# Designing a minibinder against a 2'-5' RNA ligase family protein

A surface crowded with arginines poses a problem of charge and shape together, because each arginine offers both a positive tip and a long stem to pack against. This site, on a 2'-5' RNA ligase family protein from Sphingobium phenoxybenzoativorans, mixes them with tyrosines and histidines, largely on loops.

Target sequence: MMRGSHSHRFFFAFKPDPVTARRTDIFAEGIARGVRRIRPEHLHMTLAITHDYPDYPHALVERLLAAGDSIRADPLTVTFDRLVEGYRSVSLRPSHRDPALMVLQRDIVATAAAHGALLREDYSFDPHQTLCYRDGPVHQRRCPPIAWAVTELALVHSIYGRTHHATLRSWALMGAPQGAFAF

Starting binder, 73 residues: MPEPISDDDREAFYEYLHDYFEHGWGDPQELSDFFAGYLSEDDRALFLAALRAGYSFSEISRLFEAMLRRAAQ

Here is the predicted structure of the unmutated complex.
Amino acid sequence: MMRGSHSHRFFFAFKPDPVTARRTDIFAEGIARGVRRIRPEHLHMTLAITHDYPDYPHALVERLLAAGDSIRADPLTVTFDRLVEGYRSVSLRPSHRDPALMVLQRDIVATAAAHGALLREDYSFDPHQTLCYRDGPVHQRRCPPIAWAVTELALVHSIYGRTHHATLRSWALMGAPQGAFAF
Amino acid sequence: MPEPISDDDREAFYEYLHDYFEHGWGDPQELSDFFAGYLSEDDRALFLAALRAGYSFSEISRLFEAMLRRAAQ
Repeated sequence: MMRGSHSHRFFFAFKPDPVTARRTDIFAEGIARGVRRIRPEHLHMTLAITHDYPDYPHALVERLLAAGDSIRADPLTVTFDRLVEGYRSVSLRPSHRDPALMVLQRDIVATAAAHGALLREDYSFDPHQTLCYRDGPVHQRRCPPIAWAVTELALVHSIYGRTHHATLRSWALMGAPQGAFAF
Repeated sequence: MPEPISDDDREAFYEYLHDYFEHGWGDPQELSDFFAGYLSEDDRALFLAALRAGYSFSEISRLFEAMLRRAAQ
């Protein structure tokens, strides 16, 4: 075993614009005092995620990129208005699930499968952004809303013990094909 | 001599530690191996032993931060 194993993980995500990310961080500072926060540039909502791979999985990455190239969806807004303090993390969540978001998430999973891109089968999608990691207590409350204007889907590469989150590719959410408007 | 840990790698540690405790993803040996370069050999062994002994997320987090502080001296 070489010194320090590297693990490659990939996920489809939404990321906030820099202004919204900084607003979120300012809010999080008031909540997570004395605890390391997720950096504004790393705030995200995960939509679908792979297993961990000890070696860079070139074929999988090519298939994930191809899947992302074929995704078509309208821009959407995700409004985070619940502060959820869990046992091991603090997150912001929407108070209800937007059907458009849930449809897009299912489409991403189905499209990845159609391209032979293996995702974690045991991932249960529950829309959220993590503000920090810390151990309990549990508490939930409404919070002043923070809205993300979601205009891009990203494929992110996460390397355990190295580089962090590196965006491999982003796709603009440009709307449905012309045929979708002909009803 | 242990390497200094970047802010990104520290954040990744907590992401993977959270996934370990919340979802059962990974195992103690994988977690210990991922951060082998940031901890002394003795501290790595202690970290692995603590994970295997069932220490909580909070206990592991505090242990890791103390070990990082020691490594930075």

The structures were modeled rather than measured, so every effect on binding is a prediction. Each variant was compared with the parent sequence, meaning the best design up to that point.

## D9S + W25T

Binder Asp9 lay against target Gly161 and Arg162, while Trp25, in a binder loop, touched target Ile49, Arg120, Asp122 and Tyr123. The variant ranked worse and could not be placed reliably. Threonine probably covered too little of the tryptophan's patch, although Ser9 may have contributed.

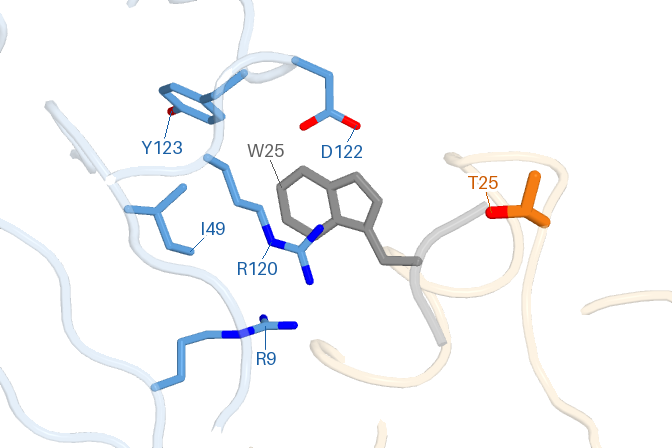
W25T laid onto the parent's pose near target Ile49, Arg120 and Tyr123, with the old side chain gray, the new one orange and target residues blue. Here and below, any dashes link polar atoms that lie close in one sampled model; the text counts only contacts that most of the models share.

## R10E + F35K

In the binder's first helix, Arg10 pressed against the like-charged target Arg36; in its second, Phe35 met target Tyr160. The ranking hardly moved, and the pose was uncertain. Relief of repulsion might have offset a lost aromatic contact, but neither effect was isolated.

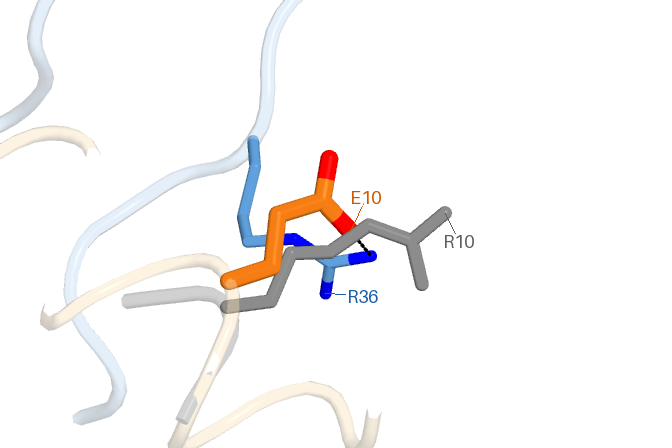
R10E beside target Arg36.

## E3D

Glu3, in the binder's opening loop, formed a salt bridge with target Arg3. Shortening it left the ranking about level. Asp3 paired with target Arg162 instead, while binder Glu30 gained a hydrogen bond to target Ser7 and binder Glu15 lost its bridge to target Arg9. These exchanges apparently balanced.

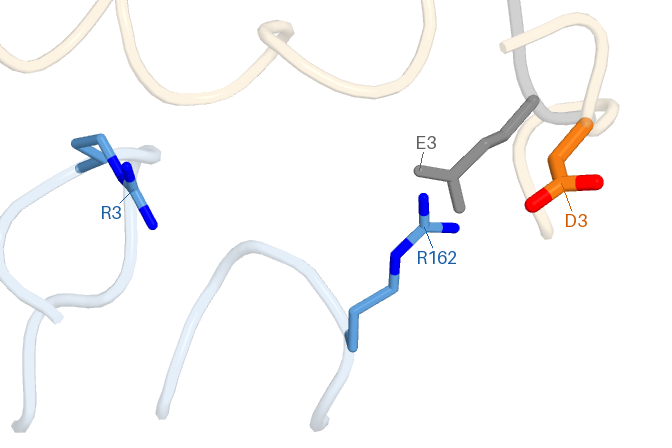
E3D with target Arg3 and Arg162.

## F13Y + E15R

Binder Phe13 only grazed target Tyr160, whereas Glu15 engaged target Arg9, Tyr133 and His165. This pair ranked worse, with no dependable binding geometry. A positive charge facing Arg9 was the likelier cause, though the added hydroxyl was not tested separately.

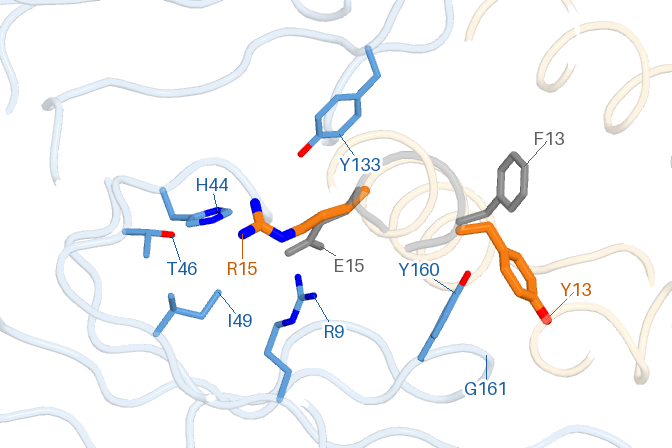
E15R and F13Y laid onto the parent's pose near target Arg9, Tyr133 and Tyr160.

## Y16M

Tyr16, on the binder's first helix, rested against target Arg9 and Tyr160. Methionine ranked worse here, and the model settled on no clear pose. A flexible chain probably replaced the flat ring poorly against an arginine and another aromatic.

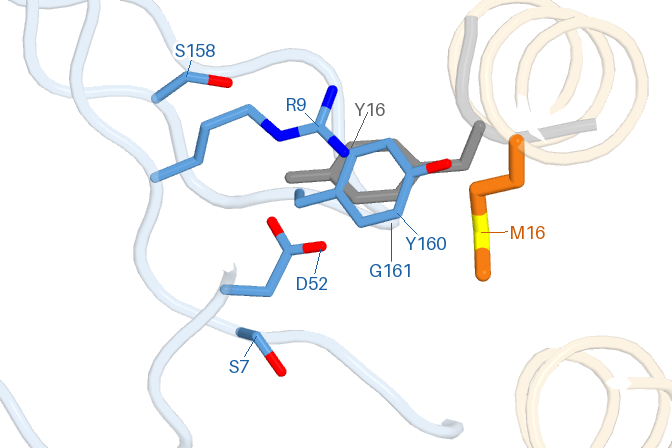
Y16M near target Arg9 and Tyr160.

## F34S + Y38F

In the binder's second helix, Phe34 contacted target Tyr160 and Tyr38 hydrogen-bonded to the backbone of target Gly161. The variant ranked better and became the parent sequence. Ser34 still reached Tyr160, while Phe38, lacking the hydroxyl, only brushed Gly161. Less bulk may have eased the fit, but the contacts did not explain the gain or assign it to either change.

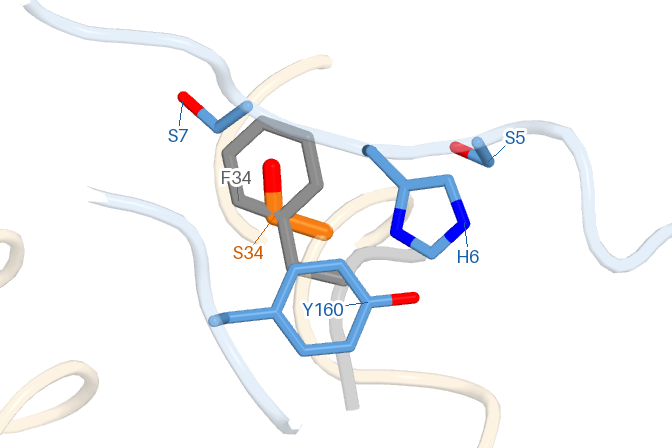
F34S among target Ser5, His6, Ser7 and Tyr160.

## D7N

Asp7, early in the binder's first helix, made a salt bridge with target Arg36. Its neutral counterpart ranked worse. Asn7 kept a hydrogen bond to Arg36, which suggested that the charge itself mattered.

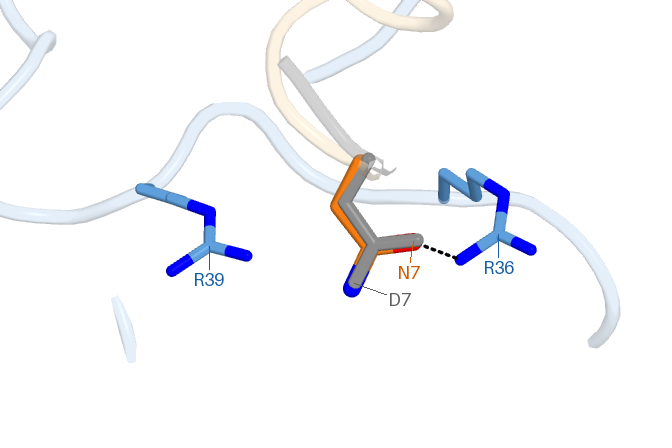
D7N near target Arg36 and Arg39.

## D7N + H23R

The same change to the Arg36 partner was combined with one at binder His23, which had no consistent target contact. Together they ranked about even with the parent sequence. Asn7 again hydrogen-bonded to Arg36, and Arg23 reached target Tyr123. Since D7N alone had lost ground, H23R appeared to compensate, although neither was kept at this stage.

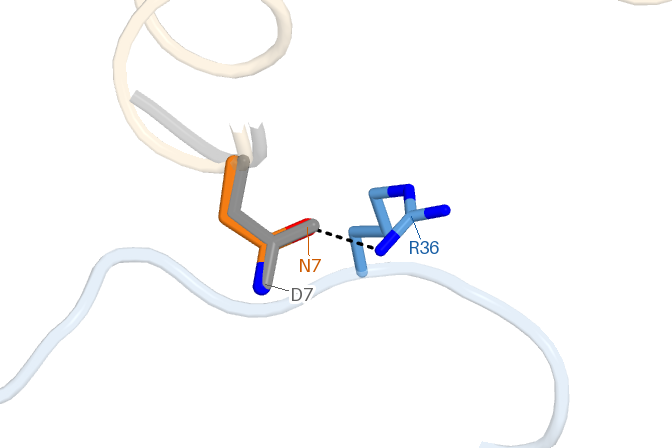
D7N beside target Arg36.

## A36I

Ala36, in the binder's second helix, made no regular contact with the target. With isoleucine, the design ranked worse and its placement became doubtful. No lost contact accounted for this; the branched side chain may have crowded its neighbors or suited the helix less well.

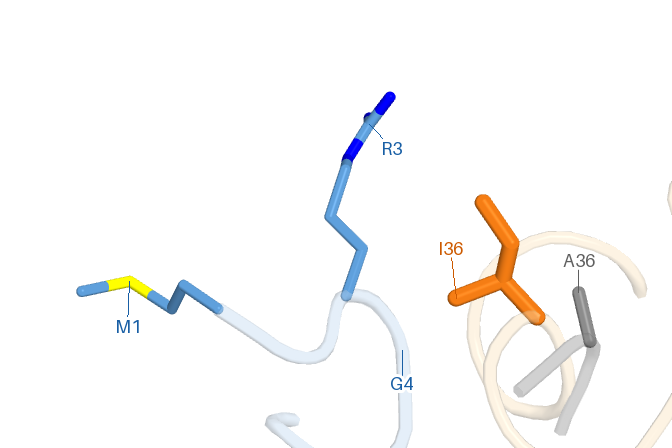
A36I near target Met1, Arg3 and Gly4.

## E30A

Binder Glu30, also in the second helix, had no lasting target partner in the parent sequence. Alanine ranked better and was carried forward. It made no steady contact either, so the benefit was presumably indirect, perhaps from greater helix stability or the removal of a negative charge near target Asp52.

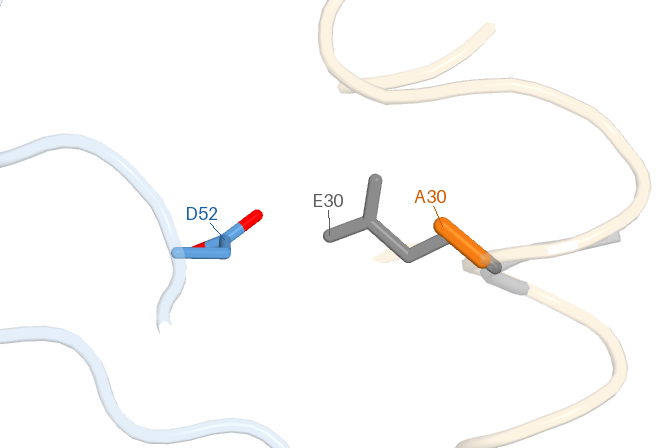
E30A with target Asp52.

## E22D + W25Y

Binder Glu22 formed a salt bridge with target Arg88, and Trp25 covered target Ile49, Arg120 and Tyr123. Shrinking both gave a variant that ranked far worse and lacked a trustworthy pose. Reduced reach and a smaller ring could each have been responsible.

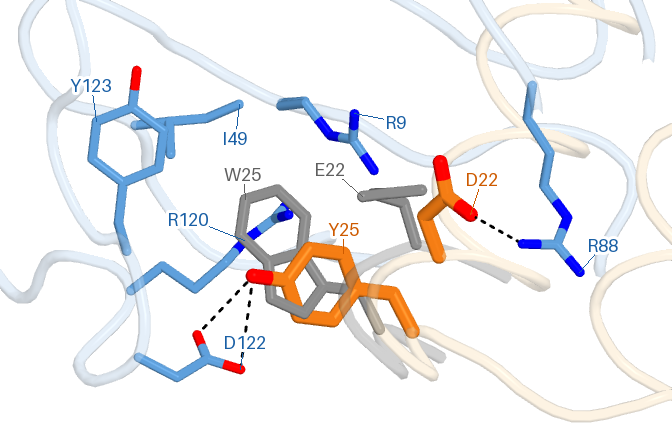
W25Y and E22D near target Ile49, Arg88, Arg120 and Tyr123.

## D8L + E15V

Binder Asp8 paired with target Arg39, while Glu15 lay against target Tyr133 and hydrogen-bonded to His164. The hydrophobic replacements ranked far worse, leaving the binding mode unresolved. Neither could supply charge or side-chain hydrogen bonds, a likely handicap on so basic a surface.

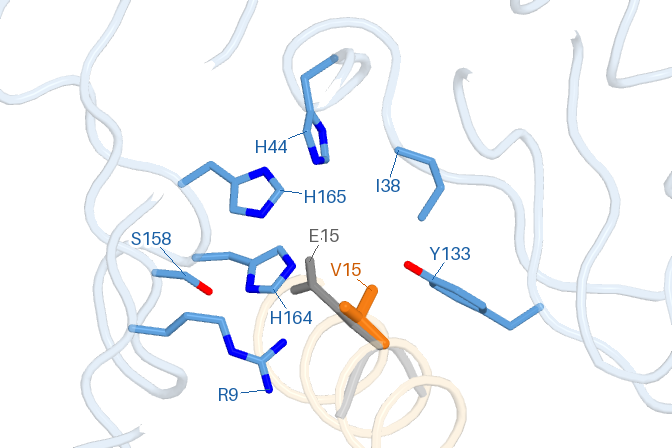
E15V laid onto the parent's pose near target Arg9, Tyr133, His164 and His165.

## D7N + H18W

Binder Asp7 bridged to target Arg36, and His18 sat against target Arg88 and Tyr133. The result ranked far worse, and no convincing pose emerged. The drop exceeded that of D7N alone in an earlier parent, hinting that tryptophan was too large for this position.

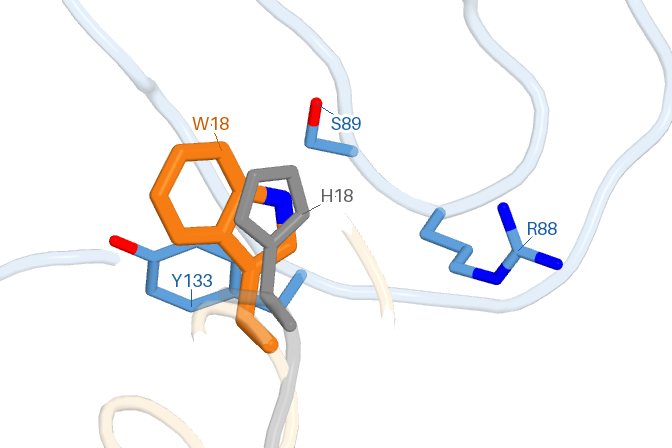
H18W laid onto the parent's pose near target Arg88, Ser89 and Tyr133.

## E11M + E15M

Binder Glu11 hydrogen-bonded to target His42, His164 and the Arg39 backbone; Glu15 contacted target Tyr133 and His164. The double methionine variant ranked worse. Met11 lay against target Arg36, Arg37, Ile38 and Tyr133, Met15 retained Tyr133, and binder Ser34 gained a bond to the target Ser5 backbone. Nonpolar contact apparently could not replace the glutamates' polar network.

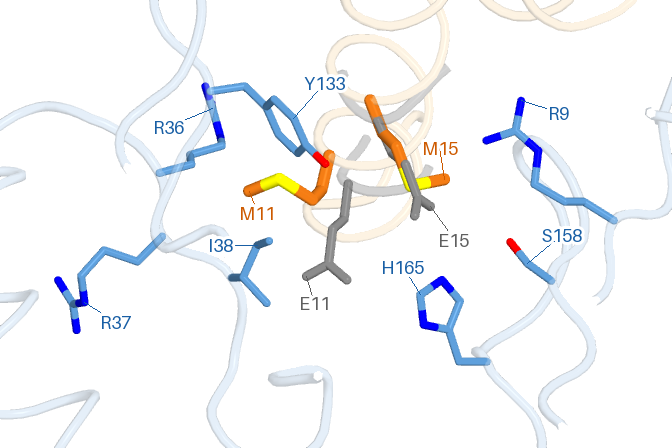
E11M and E15M near target Arg36, Arg37, Ile38 and Tyr133.

## Y14W + E22D

Binder Tyr14 leaned on target Tyr133, and Glu22 paired with target Arg88. This combination ranked far worse. Both interactions survived, but Phe57, in the binder's fourth helix, lost contact with target Arg134. The larger ring or shorter acid may have shifted the binder; E22D had now appeared in two large declines, though never alone.

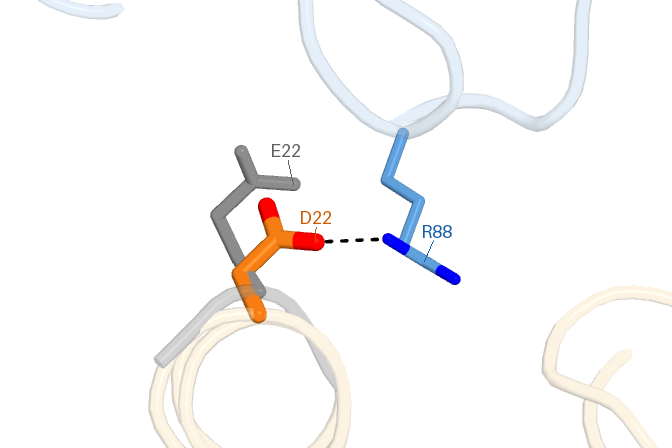
E22D beside target Arg88.

## R10Q + Y14I

Binder Arg10 still faced target Arg36, one helical turn from where Tyr14 met target Tyr133. The variant ranked worse. Gln10 hydrogen-bonded to Arg36, Ile14 kept touching Tyr133, and binder Phe57 and Ser58 added contacts with target Tyr133 and Asp135, respectively. Losing the tyrosine ring may have outweighed these additions, though Gln10 could not be excluded as a cause.

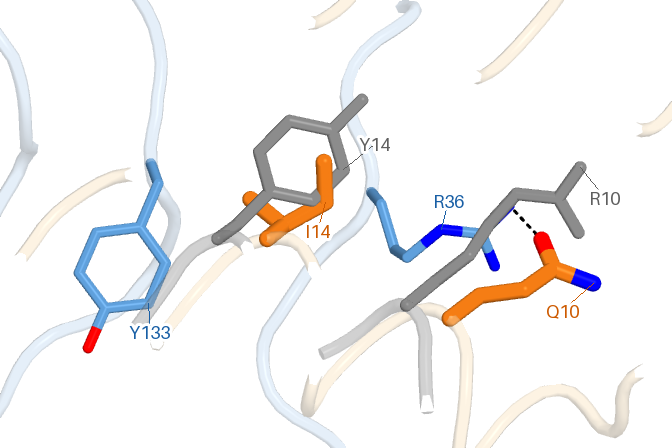
R10Q and Y14I with target Arg36 and Tyr133.

## R10K + H23R

Binder Arg10 lay against target Arg36, while His23 remained without a stable partner. The new pair ranked far better, and both changes entered the parent sequence. Lys10 remained close to Arg36 despite their like charges, and Arg23 again met target Tyr123. Binder Glu15 gained a hydrogen bond to target Tyr160 and binder Ser34 bonded to target His6 and Ser7, while binder Ser58 packed less against target Asp135.

Arginine can lie favorably against an aromatic ring, and its earlier apparent rescue of D7N supported a role for Arg23. Lysine's share remained unknown.

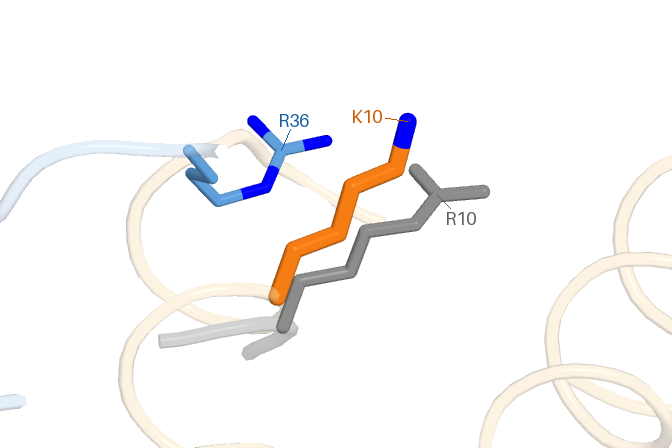
R10K beside target Arg36.

## H18F + S58A

Binder His18 contacted target Arg88 and Tyr133, and Ser58 hydrogen-bonded to target Asp135. Making both nonpolar produced a design that ranked far worse. Phe18 additionally touched target Ser89, while Ala58 met Asp135 without the hydrogen bond. Binder Asp19 and Trp25 gained contacts, but binder Glu11 lost target His164 and binder Ala12 lost target Tyr160. The larger ring may have displaced the first helix, although the missing hydroxyl could also have mattered.

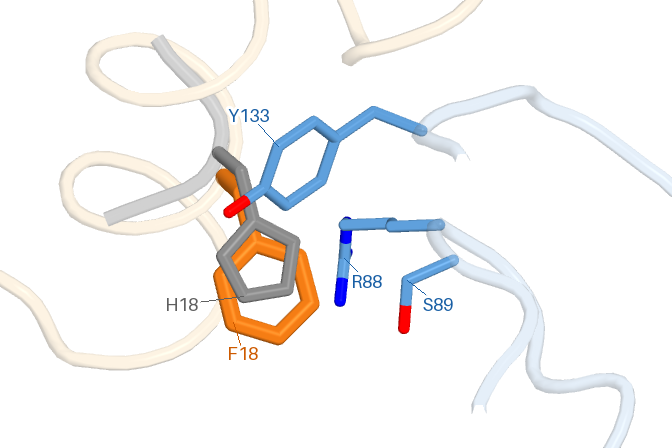
H18F among target Arg88, Ser89 and Tyr133.

## The resulting design

The best design combined F34S + Y38F, E30A and R10K + H23R. It ranked far better than the start, with a confidently predicted interface.

Final sequence: MPEPISDDDKEAFYEYLHDYFERGWGDPQALSDSFAGFLSEDDRALFLAALRAGYSFSEISRLFEAMLRRAAQ

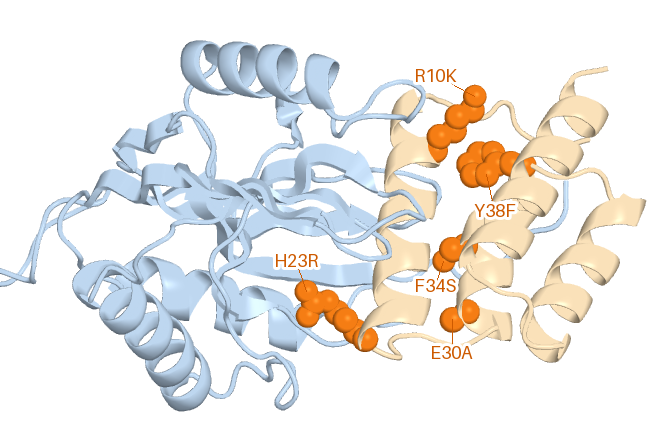
The final complex, with the target pale blue, the binder pale orange and side chains that differ from the start as orange spheres.

## What this target wants from a binder

The predictions favored a first helix that presents acids to the target's basic residues: Asp7 to Arg36, Asp8 to Arg39, Asp19 to Arg9 and Glu22 to Arg88. Binder Glu11 and Glu15 supplied hydrogen bonds around the target's histidines. Every variant that replaced either glutamate ranked lower, although only for Asp7 was the value of a charge shown in isolation.

They also favored keeping the binder's rings at their original sizes in four places: Tyr14 on target Tyr133, Tyr16 on Tyr160, His18 against Arg88 and Tyr133, and Trp25 on the Ile49 patch. Binder Phe57 and Ser58 extended the interface to target Arg134 and Asp135. The modeled gains came with arginine at binder position 23, facing target Tyr123, alongside lysine at 10; alanine at 30; and serine at 34 together with phenylalanine at 38.

The models argued against neutralizing the acids that face the target's arginines and histidines, shortening Glu22, enlarging His18, shrinking Trp25 or putting isoleucine at binder position 36. Most of these cautions rested on paired changes, so they apply less certainly to any single residue.